User: What surface does this 66-residue minibinder cover on its target, bacterial 5-hydroxyisourate hydrolase?

Target: MGRLTTHVLDTALGRPASGLALSLWRLDDSGDFRKLVDAVTNDDGRVDGPILGDADFRPGVYELRFEAGAYLRATVEDLPEPLFLDVIPLRFGISDPDAHYHVPLLLSPFGYSTYRGS

Starting binder: MTLEEVFEMNKAEVLEKAGPEYAQRYENVALMVREDIDDDEEAISVHYRIYANFLRLYRYEEAKRQ

Predicted starting complex, target first:
Amino acid sequence: MGRLTTHVLDTALGRPASGLALSLWRLDDSGDFRKLVDAVTNDDGRVDGPILGDADFRPGVYELRFEAGAYLRATVEDLPEPLFLDVIPLRFGISDPDAHYHVPLLLSPFGYSTYRGS
Amino acid sequence: MTLEEVFEMNKAEVLEKAGPEYAQRYENVALMVREDIDDDEEAISVHYRIYANFLRLYRYEEAKRQ
Repeated sequence: MGRLTTHVLDTALGRPASGLALSLWRLDDSGDFRKLVDAVTNDDGRVDGPILGDADFRPGVYELRFEAGAYLRATVEDLPEPLFLDVIPLRFGISDPDAHYHVPLLLSPFGYSTYRGS
Repeated sequence: MTLEEVFEMNKAEVLEKAGPEYAQRYENVALMVREDIDDDEEAISVHYRIYANFLRLYRYEEAKRQ
């Protein structure tokens, strides 16, 4: 059974990014993204429970939207206005309904990285 | 170089260039990333990106003190 997970790391402070809001969206047949889930990272920088339920885990185009700006304003002083990074979208495809898709975010005020984890 | 050698080298360079606080932050993130990546070559690549970000953060915070 496939599943979707994320892990948000605050690379500026060297710790998990706790309390960071995110949402998961899927591209529908009409070409519009529809929101499936809202979540908030826990103290380990992960989401409690499945981000995507078994019935909804299927091939498609997805997008995680991380509310990084709100997190950074609460944790970093003297950030510029407007923020360099605010909402960070990560669009990815799920093609294998039995695979684990791990989509982490390494976050700092100046940049971010993602990769397909294991 | 092995993943462990890259980790130790990068930690030592962060310590030298930016001091113990940044070296500890680097170590924390690098160890957490290792939990998420099975392939050593991918992990090494991510370690270098983390290293570069820590040096950028240090320079940014130093400039604010000036």

Expert: It covers a patch of strands and their adjoining loops. The binder's second helix runs from target A12 and G14, past L9, to a polar cluster of H7, R46 and H102. Its third helix lies across target Y115, L106 and F110. All structures and outcomes here are computed predictions, untested by experiment.

User: Binder V33, in the second helix, only grazes target L9, L106 and Y115. Is the V33A mutant a poorer binder than the starting design?

Expert: No, it is predicted to be a better binder, and becomes the running best. Alanine still brushes target L9 and Y115. A smaller side chain may let the helix settle more comfortably, though the contacts do not explain the gain.

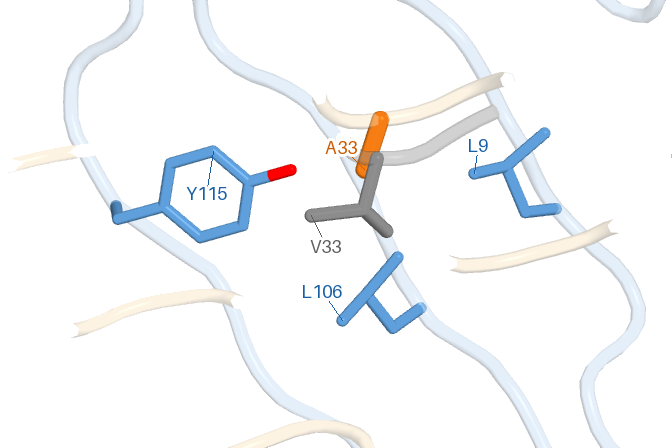
V33A beside target L9, L106 and Y115, with the old side chain gray, the new one orange and target residues blue. Each close-up shows one of several predicted models, with close polar atoms joined by dashes; a bond that most other predictions lack is treated as absent in the text.

User: Binder E35 forms a salt bridge with target R46, and binder F54 rests against target T11. Should E35M+F54Y bind worse than the running best?

Expert: No, it should bind about the same, so neither substitution is kept. Methionine gives up the salt bridge, while tyrosine adds a hydrogen bond to the backbone of target T11. These changes may cancel, or each may matter little.

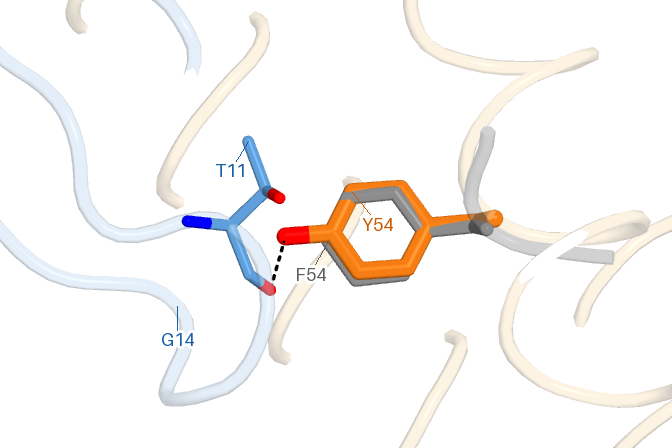
F54Y with target T11 and G14.

User: Binder N53, in the third helix, has only a glancing contact with target S113. Does N53L compromise recognition of the target?

Expert: No, predicted recognition improves, and N53L joins V33A in the running best. Leucine packs against target L106, and binder Y60 now reaches target P109. A nonpolar side chain probably suits this hydrophobic stretch better than an amide, which is costly to bury without hydrogen-bond partners.

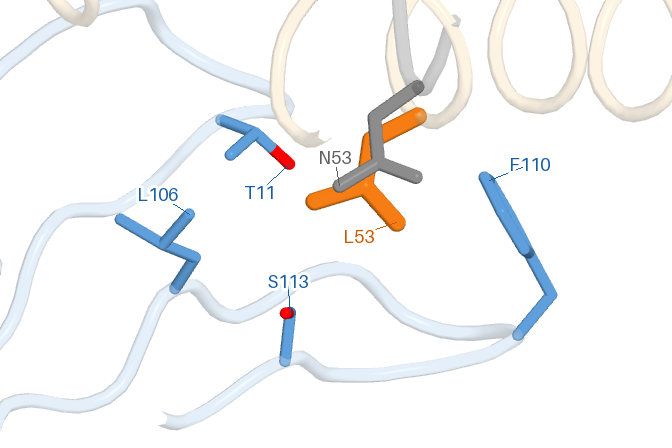
N53L among target T11, L106, F110 and S113.

User: Further along that helix, binder R56 and L57 both touch target F110, and L57 also meets target A12. How does R56Q+L57F change binding?

Expert: It leaves predicted binding as is, and the running best stands. Glutamine stays against target F110 and hydrogen-bonds to its backbone, while phenylalanine contacts target A12 and P109. Binder R25 loses its packing on target A12, and binder Y60 on target P109, so the mutant may simply trade contacts.

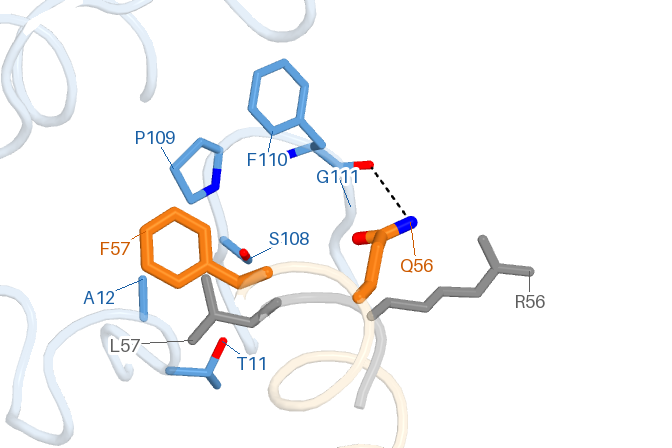
R56Q+L57F near target T11, A12, P109 and F110.

User: Binder F54 leans on target T11, whereas binder R59 has no lasting contact. Predict the consequence of F54T+R59E for target engagement.

Expert: Probably no change in engagement, so the pair is set aside. Neither new side chain holds on to the target, which suggests that the aromatic ring at binder position 54 is dispensable.

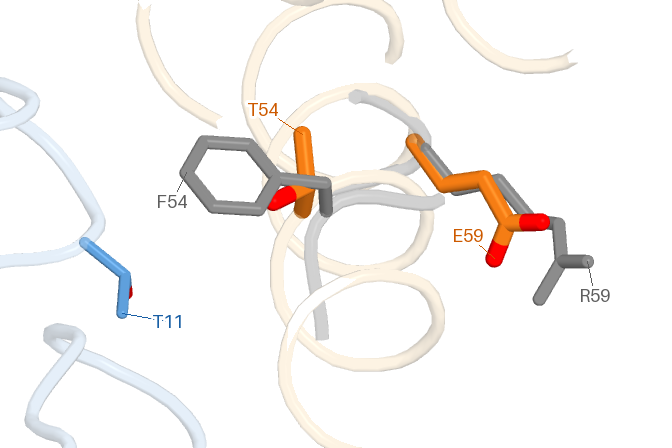
F54T+R59E shown with target T11.

User: Quick question: binder R56 lies against target F110, so does R56S make binding better?

Expert: No, it is predicted to bind worse and is dropped. Serine makes no stable contact, and binder Y60 and K64 lose their holds on target P109 and E77, respectively. Serine is probably too short to cover the ring of target F110 and steady this end of the helix.

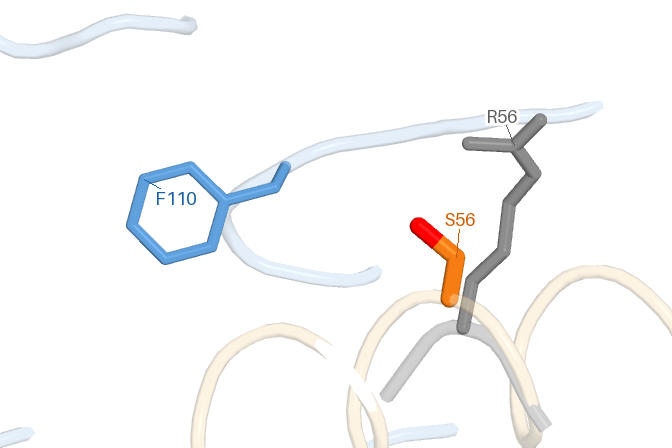
R56S next to target F110.

User: R56F puts a ring in place of that same arginine beside target F110. Is this mutant a poorer binder than the running best?

Expert: Yes, it is modelled as a poorer binder, so arginine stays. Phenylalanine does pack against target F110, but contact alone is evidently insufficient. The position may prefer a long, flexible side chain with a polar tip, which would also fit glutamine being tolerated in R56Q+L57F.

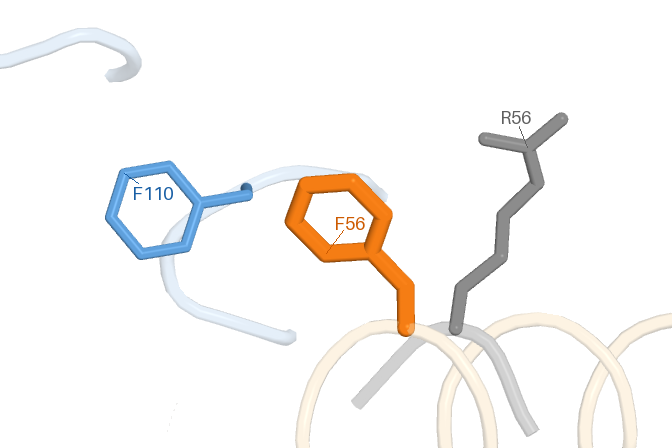
R56F next to target F110.

User: Binder D36 hydrogen-bonds to target H7 and H102, forms a salt bridge with target R46, and pairs backbone to backbone with target S118. Binder K64 bonds to the backbone of target E77. Should D36I+K64G bind worse than the running best?

Expert: Yes, it should bind far worse, and is discarded. No reliable bound arrangement emerges, so new contacts cannot be described. Removing polar links at both ends of the interface may be responsible, and glycine can also loosen a helix, but neither substitution can be blamed individually.

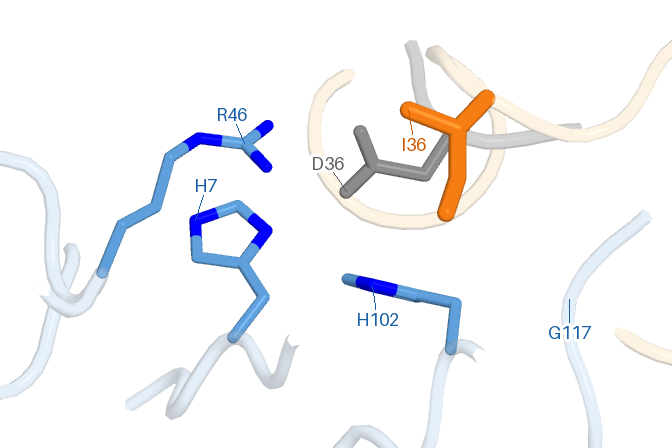
D36I with target H7, R46, H102 and G117.

User: D36M replaces only that aspartate, which faces target H7, R46 and H102. Does it compromise recognition?

Expert: Yes, predicted recognition is compromised, and aspartate remains. Methionine keeps backbone bonding to target S118 and touches target H102, but the side-chain hydrogen bonds and salt bridge disappear. Binder L53 also slips off target L106. A long, nonpolar side chain is probably a poor match for this polar cluster.

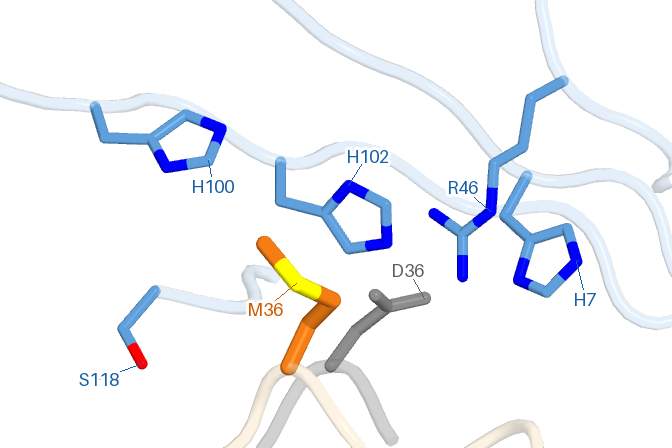
D36M among target H7, R46, H100, H102 and S118.

User: Binder R49, in the third helix, hydrogen-bonds to target S113 and lies against target Y115. Explain briefly how R49D changes binding.

Expert: It leaves computed binding as is, and is not carried forward. Aspartate keeps neither contact and reverses the charge, so the arginine's interactions seem to contribute little overall, perhaps because water competes for them.

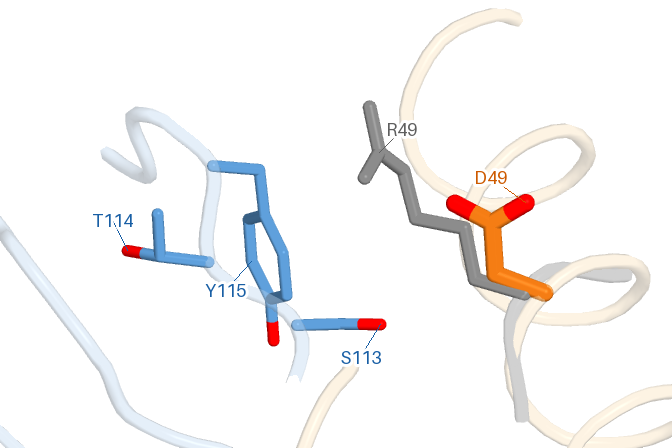
R49D beside target S113, T114 and Y115.

User: Binder L55, on the same helix, makes no persistent contact with the target. What does L55K mean for engagement?

Expert: Engagement is expected to be unchanged, and the running best holds. Lysine also stays clear of the target, which is probably why a charge is tolerated here.

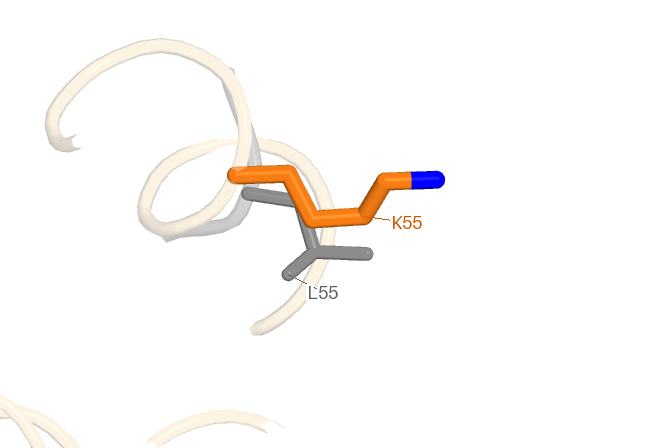
L55K, with no target residue near enough to be drawn.

User: Binder M32, in the second helix, sits against target L9, R15 and P16. Does M32K make it bind better?

Expert: No, predicted binding stays about the same, so methionine is retained. Lysine packs against target H7 and L9 and forms a salt bridge with target D44. However, binder E35 now lies close to that same aspartate, and their repulsion may offset the attraction.

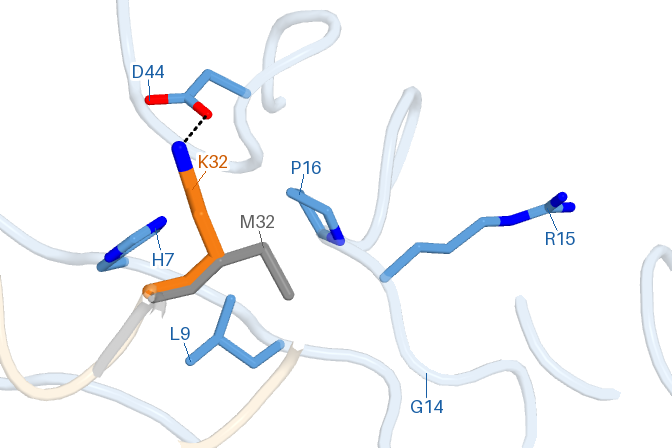
M32K near target H7, L9, R15, P16 and D44.

User: Binder E42, early in the third helix, just skims target S118. Is the E42L mutant a poorer binder than the running best?

Expert: No, it is predicted to be a far better binder, and E42L joins V33A+N53L. Leucine packs against target Y115, probably extending the hydrophobic cover that binder I37 and V46 give that ring, while replacing a charge that had little to do. Further away, binder L53 gains contact with target S108, and binder L57 with target P109.

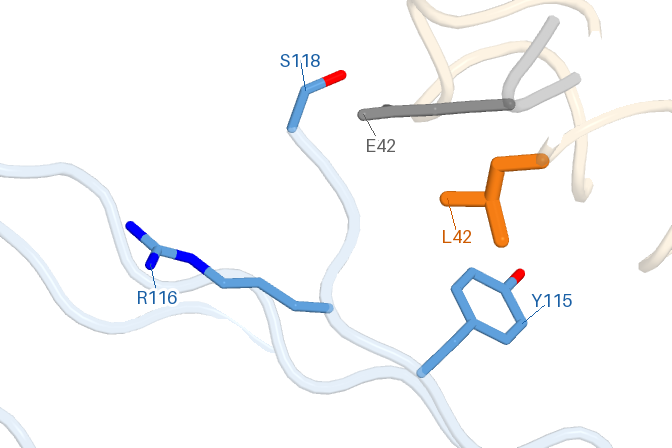
E42L with target Y115, R116 and S118.

User: In this running best, binder F54 touches target T11, and binder L57 touches target A12 and P109. Should F54T+L57F bind worse?

Expert: No, it should bind better, and both substitutions are kept. Threonine hardly reaches target T11, which binder L53 now contacts, while phenylalanine spans target A12, V76 and P109. Binder Y60 also meets target L79. Shifting bulk along the helix may fit these loops better. Each substitution appeared earlier in a neutral pair, but neither is examined alone, so the credit belongs to the combination.

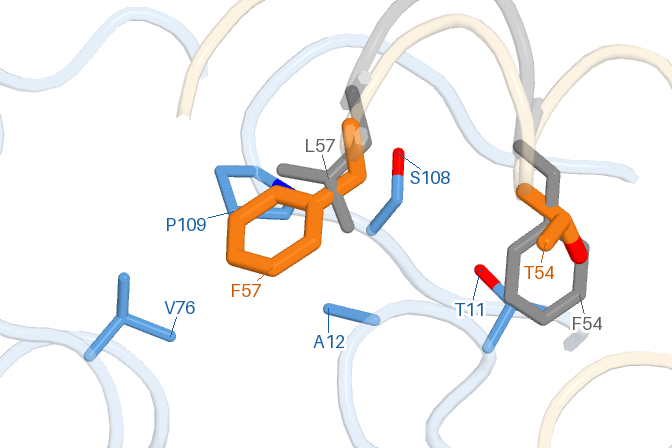
F54T+L57F among target T11, A12, V76, S108 and P109.

User: Binder D36 still bonds to target H7, R46, H102 and S118. Does D36G compromise recognition?

Expert: No, predicted recognition is about the same, and the running best stands. Glycine loses every side-chain interaction but preserves the backbone hydrogen bonds to target S118. Those may suffice here, perhaps helped by the packing added elsewhere since the D36M comparison.

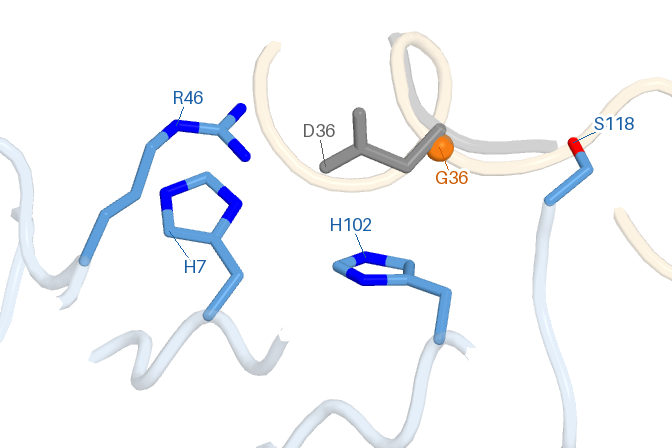
D36G beside target H7, R46, H102 and S118.

User: And how does D36H, replacing the same aspartate in that polar network, change binding?

Expert: It leaves modelled binding as is, so aspartate stays. Histidine hydrogen-bonds to target R46, rests against target H102 and keeps the backbone links to target S118. A negative charge therefore seems optional in this design.

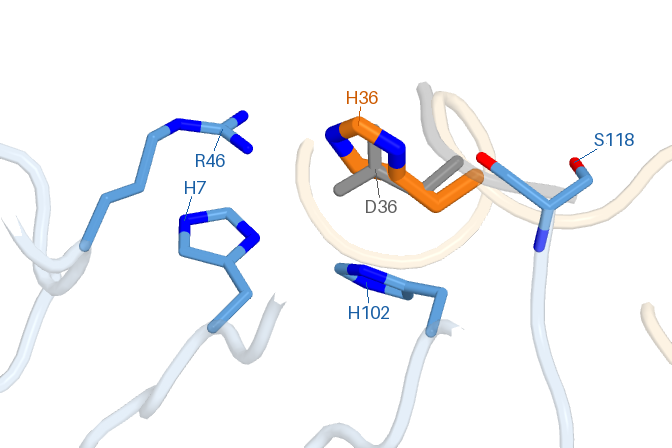
D36H beside target H7, R46, H102 and S118.

User: Which design comes out best overall?

Expert: The mutant carrying V33A+E42L+N53L+F54T+L57F, which has a confidently modelled interface and is predicted to bind far better than the start.

Its sequence: MTLEEVFEMNKAEVLEKAGPEYAQRYENVALMAREDIDDDELAISVHYRIYALTLRFYRYEEAKRQ

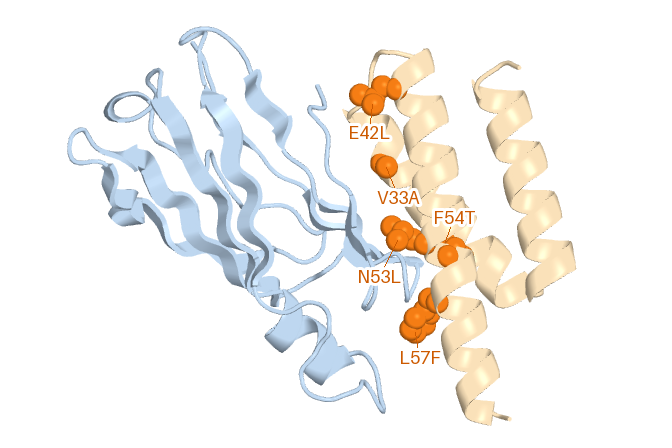
The whole final complex, with the target pale blue, the binder pale orange and side chains that differ from the start as orange spheres.

User: What does this target want from a binder?

Expert: The predictions chiefly favor hydrophobic packing along the binder's third helix: leucine at 42 against target Y115, and leucine at 53 near target L106, T11 and S108. They also favor a small alanine at binder position 33, and threonine at 54 together with phenylalanine at 57, whose ring reaches target A12, V76 and P109. Binder position 56 seems best served by a long side chain with a polar tip, such as arginine, over target F110.

At binder position 36, they favor retaining backbone bonds to target S118, with aspartate, histidine or glycine all acceptable in the final design. Binder positions 32, 49 and 55 tolerate the substitutions examined, and an extra salt bridge or hydrogen bond does not guarantee a predicted gain. The choices to avoid are serine or phenylalanine at 56, methionine at 36, and the combination D36I+K64G.